# Substitutions in a minibinder against a bacterial DUF2442 domain-containing protein

The binder covered a surface of the DUF2442 domain-containing protein made of loops and neighbouring helices and strands, where aromatic and aliphatic side chains lay beside several acidic residues and an arginine.

Target sequence: MPGKTATQEHRPAGVTGAAPWRVRTVNVLPDYRLAVTCNDGTNGIVDMSALVISTDAGIFAALKDVQLFRWVNIELDAITWPNGADLDPAWAHEEIGKNKTWSVPD

Starting minibinder, 83 residues: HMSLEEIRELVRAYHKGSPLSPRQLVRILLENGFVMERIEFDPEKNSYIIYLIDRSGEEEVYFYLQVPPKQAEDIIEEFILNQ

Folding the sequences together gives this model.
Amino acid sequence: MPGKTATQEHRPAGVTGAAPWRVRTVNVLPDYRLAVTCNDGTNGIVDMSALVISTDAGIFAALKDVQLFRWVNIELDAITWPNGADLDPAWAHEEIGKNKTWSVPD
Amino acid sequence: HMSLEEIRELVRAYHKGSPLSPRQLVRILLENGFVMERIEFDPEKNSYIIYLIDRSGEEEVYFYLQVPPKQAEDIIEEFILNQ
């Protein structure tokens, strides 16, 4: 198995290169949005506004605090926040690939 | 340090379509006393079933997570292959 260094990432199915859906970059935009790129060059917008104000937001409710939302990072090739919330990268990749914007469901 | 009630709510949210990655849900469960008992492939649903159990209390707490194949790759890599 490749290590955690940047030369090659593991793939359980198929045996070549890094998984295309993994997140490479994230940048914060206004209104609880993120500009995202994936390993295969797929890019788009992740819009979390409906989720963070939802009454059933769960672990995502804390992200309504803009300071915490802006502390987004990439951990293990996924969009991640310090409170332990993350976004499923395969789901994000699929939605951004089909549409320009993923309106994250509540 | 997360209560059982909070954990049950995370699992409920996952079953209702939460965007939290199943890899992160598994990590949270492991950090809170659960162990991964086994992983099975369900060919009927084309998905993996991950079994997590906590035996630390008076009664066993047991969860099943149904995980699509792409998402299961991350779990296998992090918790099976890298351990």
């Amino acid at each position: 198995m490749p290590g955690k260094t940047a030369t090659q990432e593991h793939r359980p199915a198929g045996v070549t290169g890094a998984a295309p859906w993994r997140v490479r970059t994230v940048n914060v935009l206004p209104d609880y949005r993120l500009a995202v790129t994936c390993n295969d060059g797929t890019n788009g917008i992740v819009d979390m506004s409906a989720l963070v104000i939802s009454t059933d937001a769960g672990i995502f409710a804390a992200l309504k605090d803009v300071q915490l939302f802006r502390w987004v990072n990439i951990e293990l090739d996924a969009i991640t926040w310090p409170n332990g919330a993350d976004l499923d990268p395969a789901w994000a990749h699929e939605e951004i690939g089909k549409n320009k914007t993923w309106s994250v469901p509540d | 340090h997360m209560s059982l009630e909070e954990i049950r709510e995370l699992v409920r949210a996952y079953h209702k379509g939460s965007p939290l990655s199943p890899r992160q849900l598994v990590r949270i469960l492991l950090e809170n006393g659960f162990v991964m008992e086994r992983i099975e492939f369900d060919p009927e649903k084309n998905s993996y079933i991950i079994y997590l159990i906590d035996r630390s209390g008076e009664e066993e707490v047991y969860f099943y997570l149904q995980v699509p194949p792409k998402q299961a790759e991350d779990i296998i890599e992090e918790f099976i292959l890298n351990q």

At the start, the binder's first helix met target Asp56 and Ile59. The following loop and the beginning of the second helix lay over target Phe60, Trp91 and the stretch from Gly84 to Asp88, while the third helix reached target Trp21 and Arg22. All structures and changes in binding described here were computed, and none was measured. Each mutant was made from the current lead, the best design up to that point, and compared with it.

## I28A

Ile28, in the binder's second helix, only grazed target Ile59. Following I28A, the binder was predicted to bind far less tightly, and no reliable bound structure emerged. So slight a contact does not explain the loss; the isoleucine may have supported the binder's own fold.

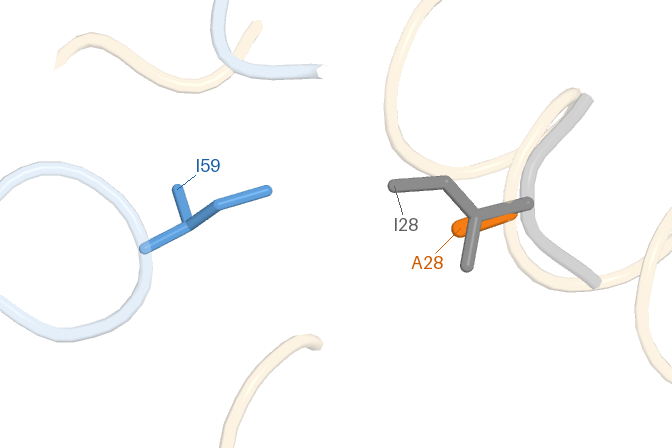
I28A, overlaid on the earlier pose, is shown near target Ile59, with the old side chain gray, the new one orange and target residues blue. In every panel, a dashed line is a polar contact in that particular model; the text follows the consensus of the predictions, so the two can differ.

## Q71S + D74E

Binder Gln71, in the loop before the third helix, hydrogen-bonded to target Asp88, and Asp74, within that helix, formed a salt bridge with target Arg22. The model suggested that Q71S + D74E left affinity about where it was, and the pair was not kept. Ser71 made no lasting contact, Glu74 merely brushed target Trp21, and binder Glu77 also lost its bridge to Arg22. These polar contacts apparently contributed little net binding in the starting design.

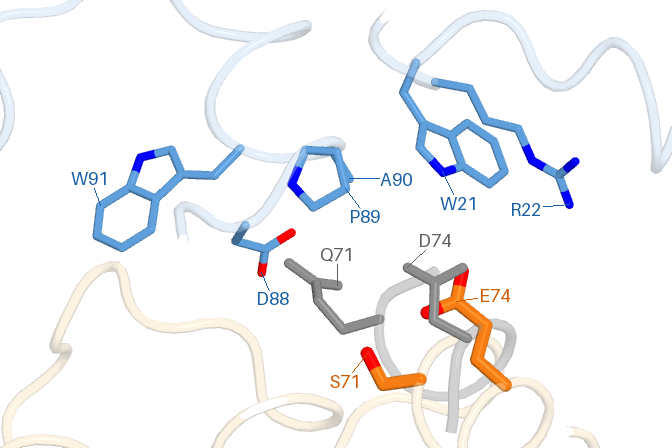
Q71S + D74E is shown with target Trp21, Arg22, Asp88 and Trp91.

## L10F

Leu10, in the binder's first helix, rested against target Ile59. The L10F mutant was computed to bind much less strongly than the current lead and could not be placed on the target with confidence. A rigid aromatic ring probably did not fit the space that leucine occupied.

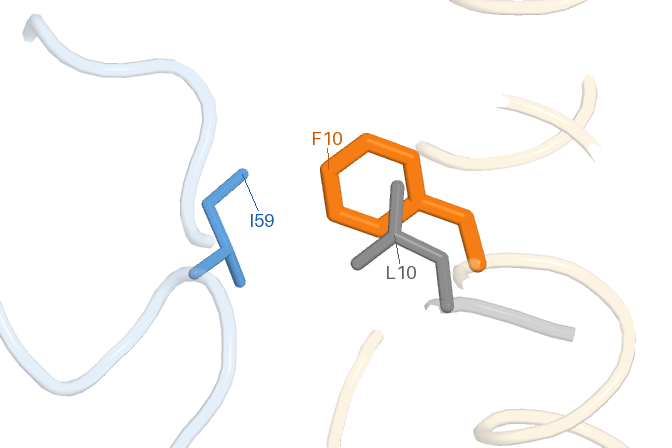
L10F, overlaid on the earlier pose, is shown beside target Ile59.

## K70R

Binder loop residue Lys70 lay against target Trp21 and Ala90. No real effect on affinity was expected from K70R, and lysine stayed. Arg70 touched only Trp21, while binder Gln71 stopped packing against target Asp88 and binder Glu77 lost its salt bridge, which suggested some slack at this edge of the interface.

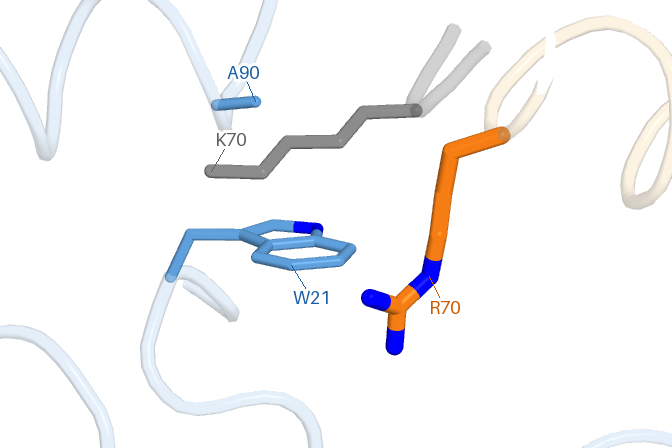
K70R is shown with target Trp21 and Ala90.

## Q71R + D74P

These substitutions replaced binder Gln71 and Asp74, the partners of target Asp88 and Arg22. The mutant showed far better predicted binding and became the current lead.

Arg71 formed a salt bridge with Asp88, and Pro74 packed against target Trp21, which binder Lys70 released. Binder Pro19 and Arg27 gained contacts with target Leu51 and Leu76, respectively. A positive charge plausibly suited this acidic region, and proline offered the tryptophan a nonpolar ring from near the start of a helix, where proline is often tolerated. Neither substitution was made alone, so the gain could not be divided between them.

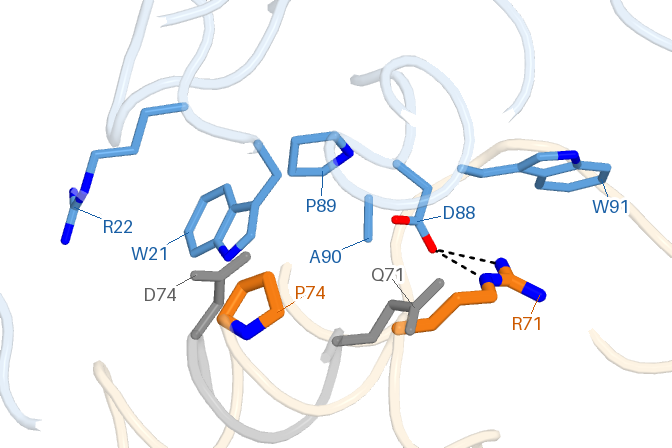
Q71R + D74P is shown with target Trp21, Arg22, Asp88 and Trp91.

## S18L

Ser18, in the loop after the binder's first helix, lightly touched target Phe60 and Trp91. With S18L applied, binding was predicted to weaken, so serine remained. Leu18 did pack against Phe60, but the larger side chain may have cost more in loop geometry than it returned.

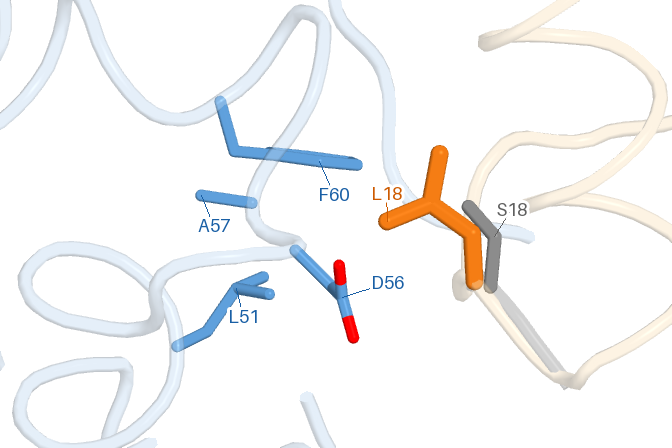
S18L is shown with target Leu51, Asp56, Ala57 and Phe60.

## P19F

Pro19, in the same binder loop, sat among target Leu51, Phe60, Leu87, Trp91, Trp102 and Val104, and its backbone hydrogen-bonded to that of target Asp88. Following P19F, the binder was expected to hold the target far less tightly, and no convincing complex was found. Phenylalanine was probably too large for this hydrophobic pocket, and it lacked proline's restraint on the backbone.

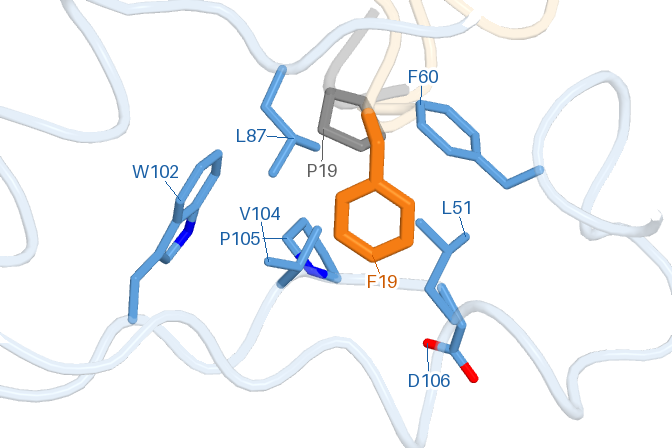
P19F, overlaid on the earlier pose, is shown among target Leu51, Phe60, Leu87, Trp102 and Val104.

## L20Y + M36I

Binder loop residue Leu20 contacted target Phe60 and Ala85, whereas Met36, in the binder's first strand, had no stable partner on the target. The model suggested that L20Y + M36I left affinity lower than before, and both were dropped.

Tyr20 added contacts with target Ile59 and Asp86 and a hydrogen bond to the backbone of Gly84; Ile36 stayed out of contact. However, binder Ser21 lost its hydrogen bonds to Asp86. The tyrosine may have displaced better interactions than it made, although a cost from M36I could not be excluded.

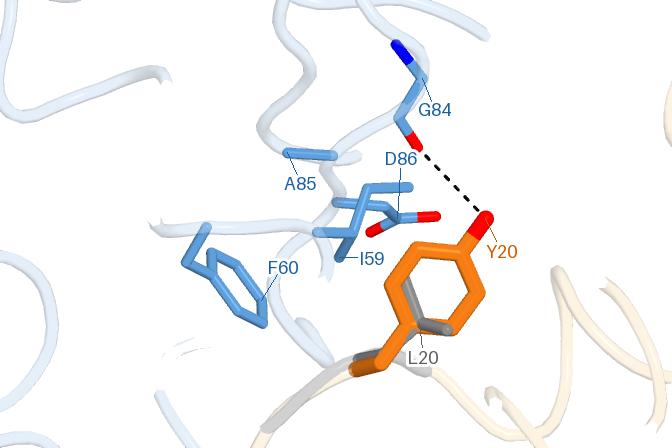
L20Y is shown with target Ile59, Phe60, Gly84, Ala85 and Asp86.

## Q24R

Gln24, in the binder's second helix, hydrogen-bonded to the backbone of target Gly84 and leaned on Asp86. The Q24R mutant was computed to bind more strongly than the current lead and replaced it. The binder shifted on the target: Arg24 kept the Asp86 contact and formed a salt bridge with target Glu75, while binder Arg23 gained one with target Asp77. A long, positive side chain likely complemented this cluster of acids better than glutamine had.

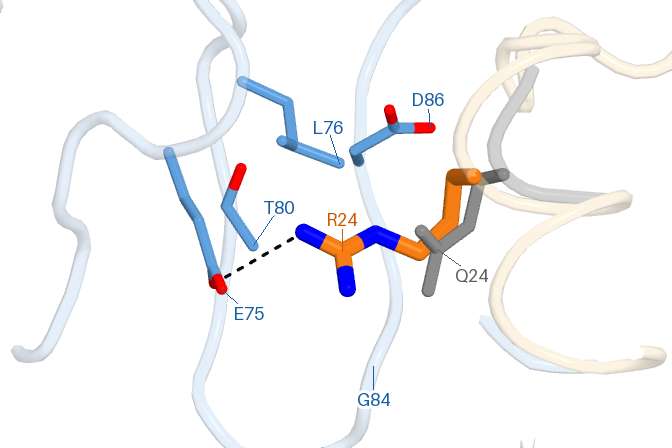
Q24R is shown with target Glu75, Leu76, Thr80, Gly84 and Asp86.

## S18L in the Arg24 background

Binder Ser18 still only skimmed target Phe60 and Trp91. Here the predicted effect of S18L on affinity was strongly detrimental. Leu18 reached target Phe60 and Asp106, but binder Leu20 lost target Ala85, and binder Ser21 lost a hydrogen bond to Asp86 and its contact with Asp88. The added bulk seemed to pry neighbouring loop residues out of place.

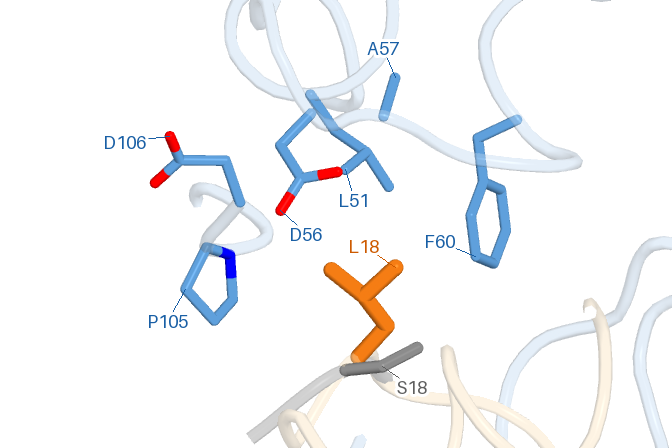
S18L is shown with target Leu51, Asp56, Phe60 and Asp106.

## E9R

Glu9, in the binder's first helix, had no consistent contact with the target. The E9R mutant showed essentially unchanged predicted binding and was not adopted. Arg9 found no partner either, which probably explained why reversing the charge mattered so little.

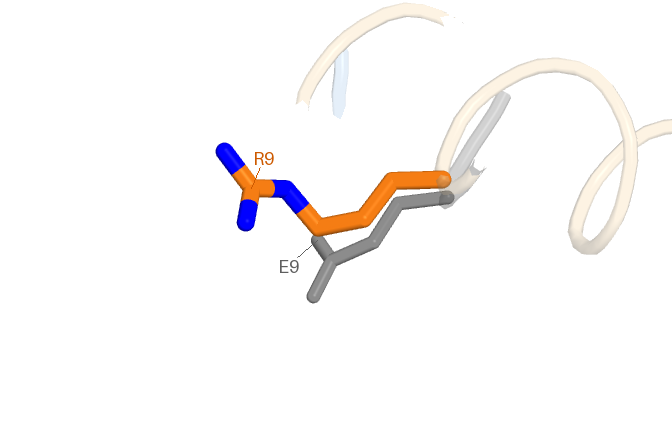
E9R is shown with no target residue close enough to draw.

## E9R + S18L

This mutant changed both binder Glu9, outside the interface, and Ser18, at the margin of target Phe60 and Trp91. With both substitutions applied, binding was expected to weaken greatly. The binder shifted, Arg9 remained unengaged and Leu18 touched target Asp106, while binder Leu20 and Ser21 suffered the same losses as with S18L alone in this background. The single mutants pointed to the leucine as the cause.

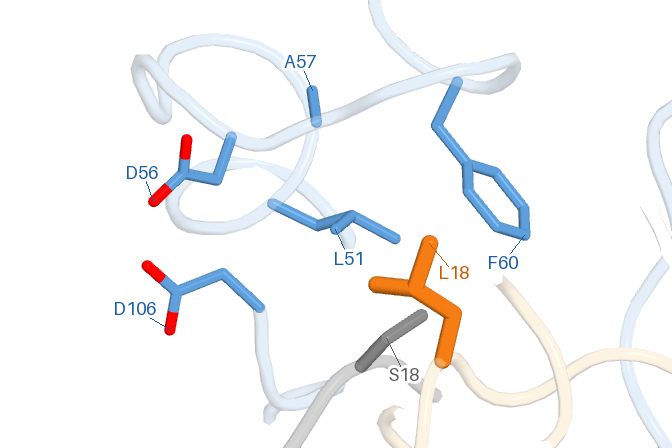
S18L in the double mutant is shown with target Leu51, Asp56, Phe60 and Asp106.

## K45E

Lys45 lay in a binder loop that did not steadily engage the target at this position. Following K45E, the binder was predicted to bind about as tightly as the current lead, which was retained. Glu45 also made no lasting contact, so its charge presumably went largely unfelt.

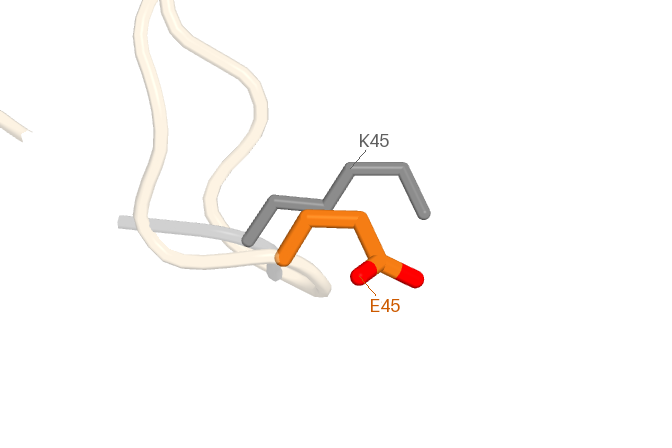
K45E is shown with no target residue near enough to include.

## P19D

Binder Pro19 remained enclosed by target Phe60, Leu87, Trp91, Trp102 and Val104. The model suggested that P19D left affinity far lower, and it gave no dependable bound arrangement. Burying a carboxylate among nonpolar groups is costly, but since phenylalanine had also fared badly, proline's compact shape and rigidity probably mattered as well.

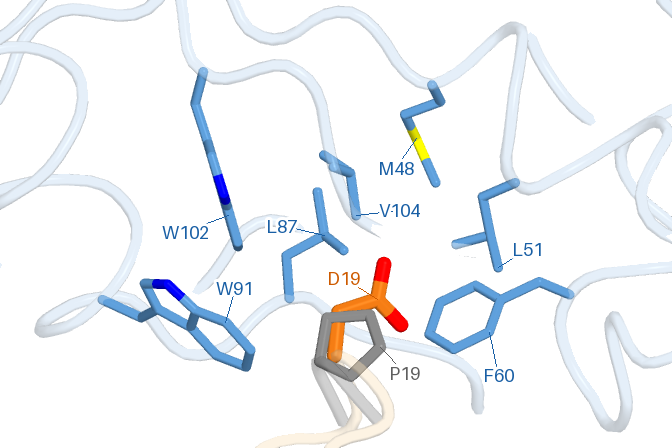
P19D, overlaid on the earlier pose, is shown among target Phe60, Leu87, Trp91, Trp102 and Val104.

## R23E

Arg23, in the binder's second helix, packed against target Leu76, hydrogen-bonded to its backbone and formed a salt bridge with Asp77. The R23E mutant was computed to bind less strongly than the current lead. Glu23 paired with target Arg22 instead, which apparently did not repay the lost interactions. Unlike arginine, a charged glutamate cannot donate a hydrogen bond to a backbone carbonyl.

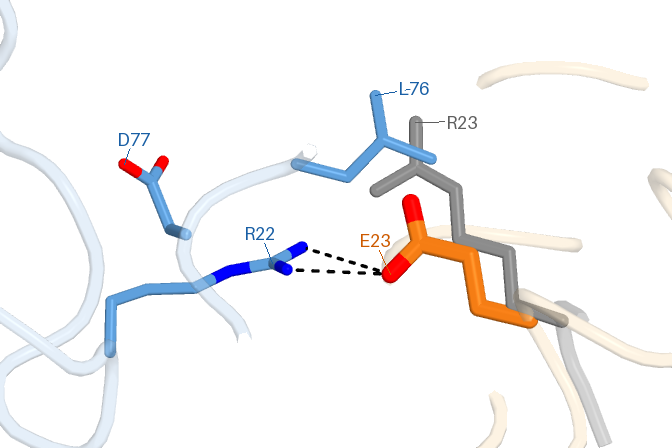
R23E is shown with target Arg22, Leu76 and Asp77.

## R71S

Binder Arg71 lay against target Trp91 and Asp88 and formed a salt bridge with the latter. The predicted effect of R71S was severely detrimental, leaving no trustworthy placement of the binder. Serine had been tolerated here alongside Glu74, but it had then replaced glutamine. The interface had seemingly come to depend on arginine's reach and charge.

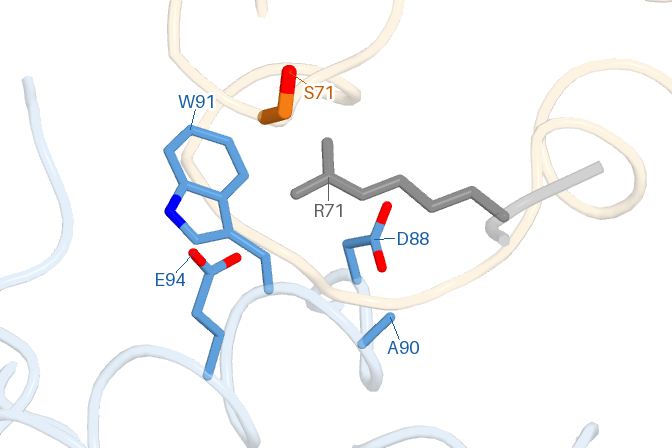
R71S, overlaid on the earlier pose, is shown with target Asp88, Ala90, Trp91 and Glu94.

## P69A

Pro69, in the loop before the binder's third helix, made no persistent target contact. The P69A mutant showed better predicted binding and became the current lead.

Ala69 did not engage the target either, but its neighbours rearranged. Binder Lys70 and Arg71 both formed salt bridges with target Glu94, and binder Glu73 met target Trp21. Meanwhile Arg71 left Asp88, and binder Arg23 lost its bridge to Asp77. Removing the proline may have let the loop settle more favorably, though the exchanged contacts alone did not establish why.

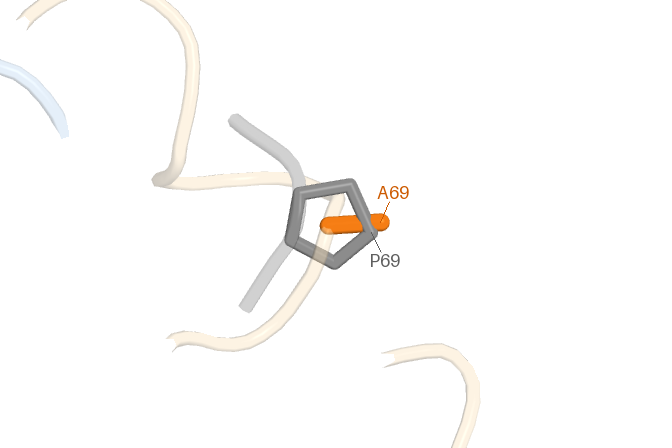
P69A is shown with the old binder overlaid on the new pose and no target residue close enough to draw.

## R71E + E77R

Binder Arg71 now touched target Trp91 and paired with Glu94, while Glu77, in the binder's third helix, touched target Trp21 and paired with Arg22. With both charges reversed, binding was predicted to weaken. Glu71 contacted target Ala90 but sat near the like charge of Asp88, and Arg77 found no stable partner. Binder Arg23 and Arg27 also lost interactions with target Leu76. Poorer charge matching was the likely reason, with each substitution's share unresolved.

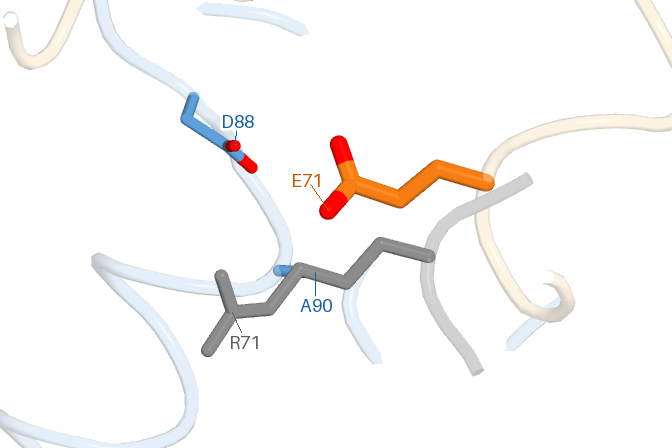
R71E is shown with target Asp88 and Ala90, with the old binder overlaid on the new pose.

## Q24R + P69A + Q71R + D74P

The best design carried these four substitutions. It had a confidently modelled interface and was predicted to bind far better than the starting minibinder.

Final sequence: HMSLEEIRELVRAYHKGSPLSPRRLVRILLENGFVMERIEFDPEKNSYIIYLIDRSGEEEVYFYLQVPAKRAEPIIEEFILNQ

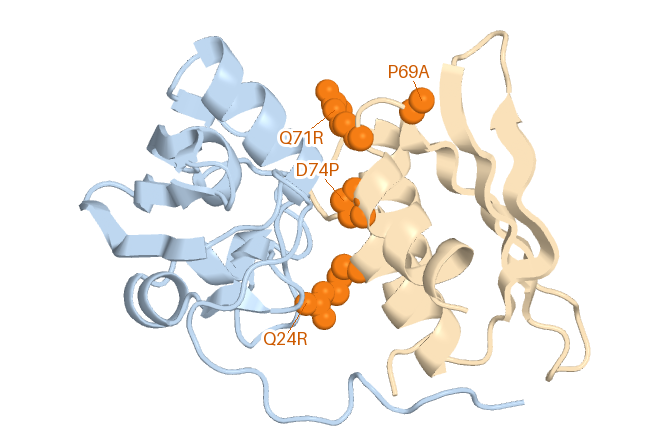
The final complex is shown with the target pale blue, the binder pale orange and the side chains that differ from the start as orange spheres.

## What the target wanted from a binder

The predictions favored a closely fitted binder loop, with Pro19 in the hydrophobic pocket around target Phe60 and Trp91, Leu20 beside it, and Ser21 hydrogen-bonded to target Asp86. They also favored keeping a small serine at binder position 18 and the aliphatic Leu10 and Ile28 near target Ile59.

Around that core, they favored long, positive side chains: binder Arg23 at the backbone of target Leu76, Arg24 at target Glu75 and Asp86, and Arg71 near target Asp88 or Glu94. Alanine was preferred to proline at binder position 69. Binder Pro74 and Glu77 covered target Trp21, with Glu77 also bridging to Arg22, although neither was tested alone.

The predictions counted against extra bulk at binder positions 10, 18 and probably 20, an aromatic or acidic residue at 19, shortening Ile28 or Arg71, and negative charge at 23 and probably 71. Charge reversals outside the interface offered nothing, and new contacts did not pay when they came with a disturbance of the central loop.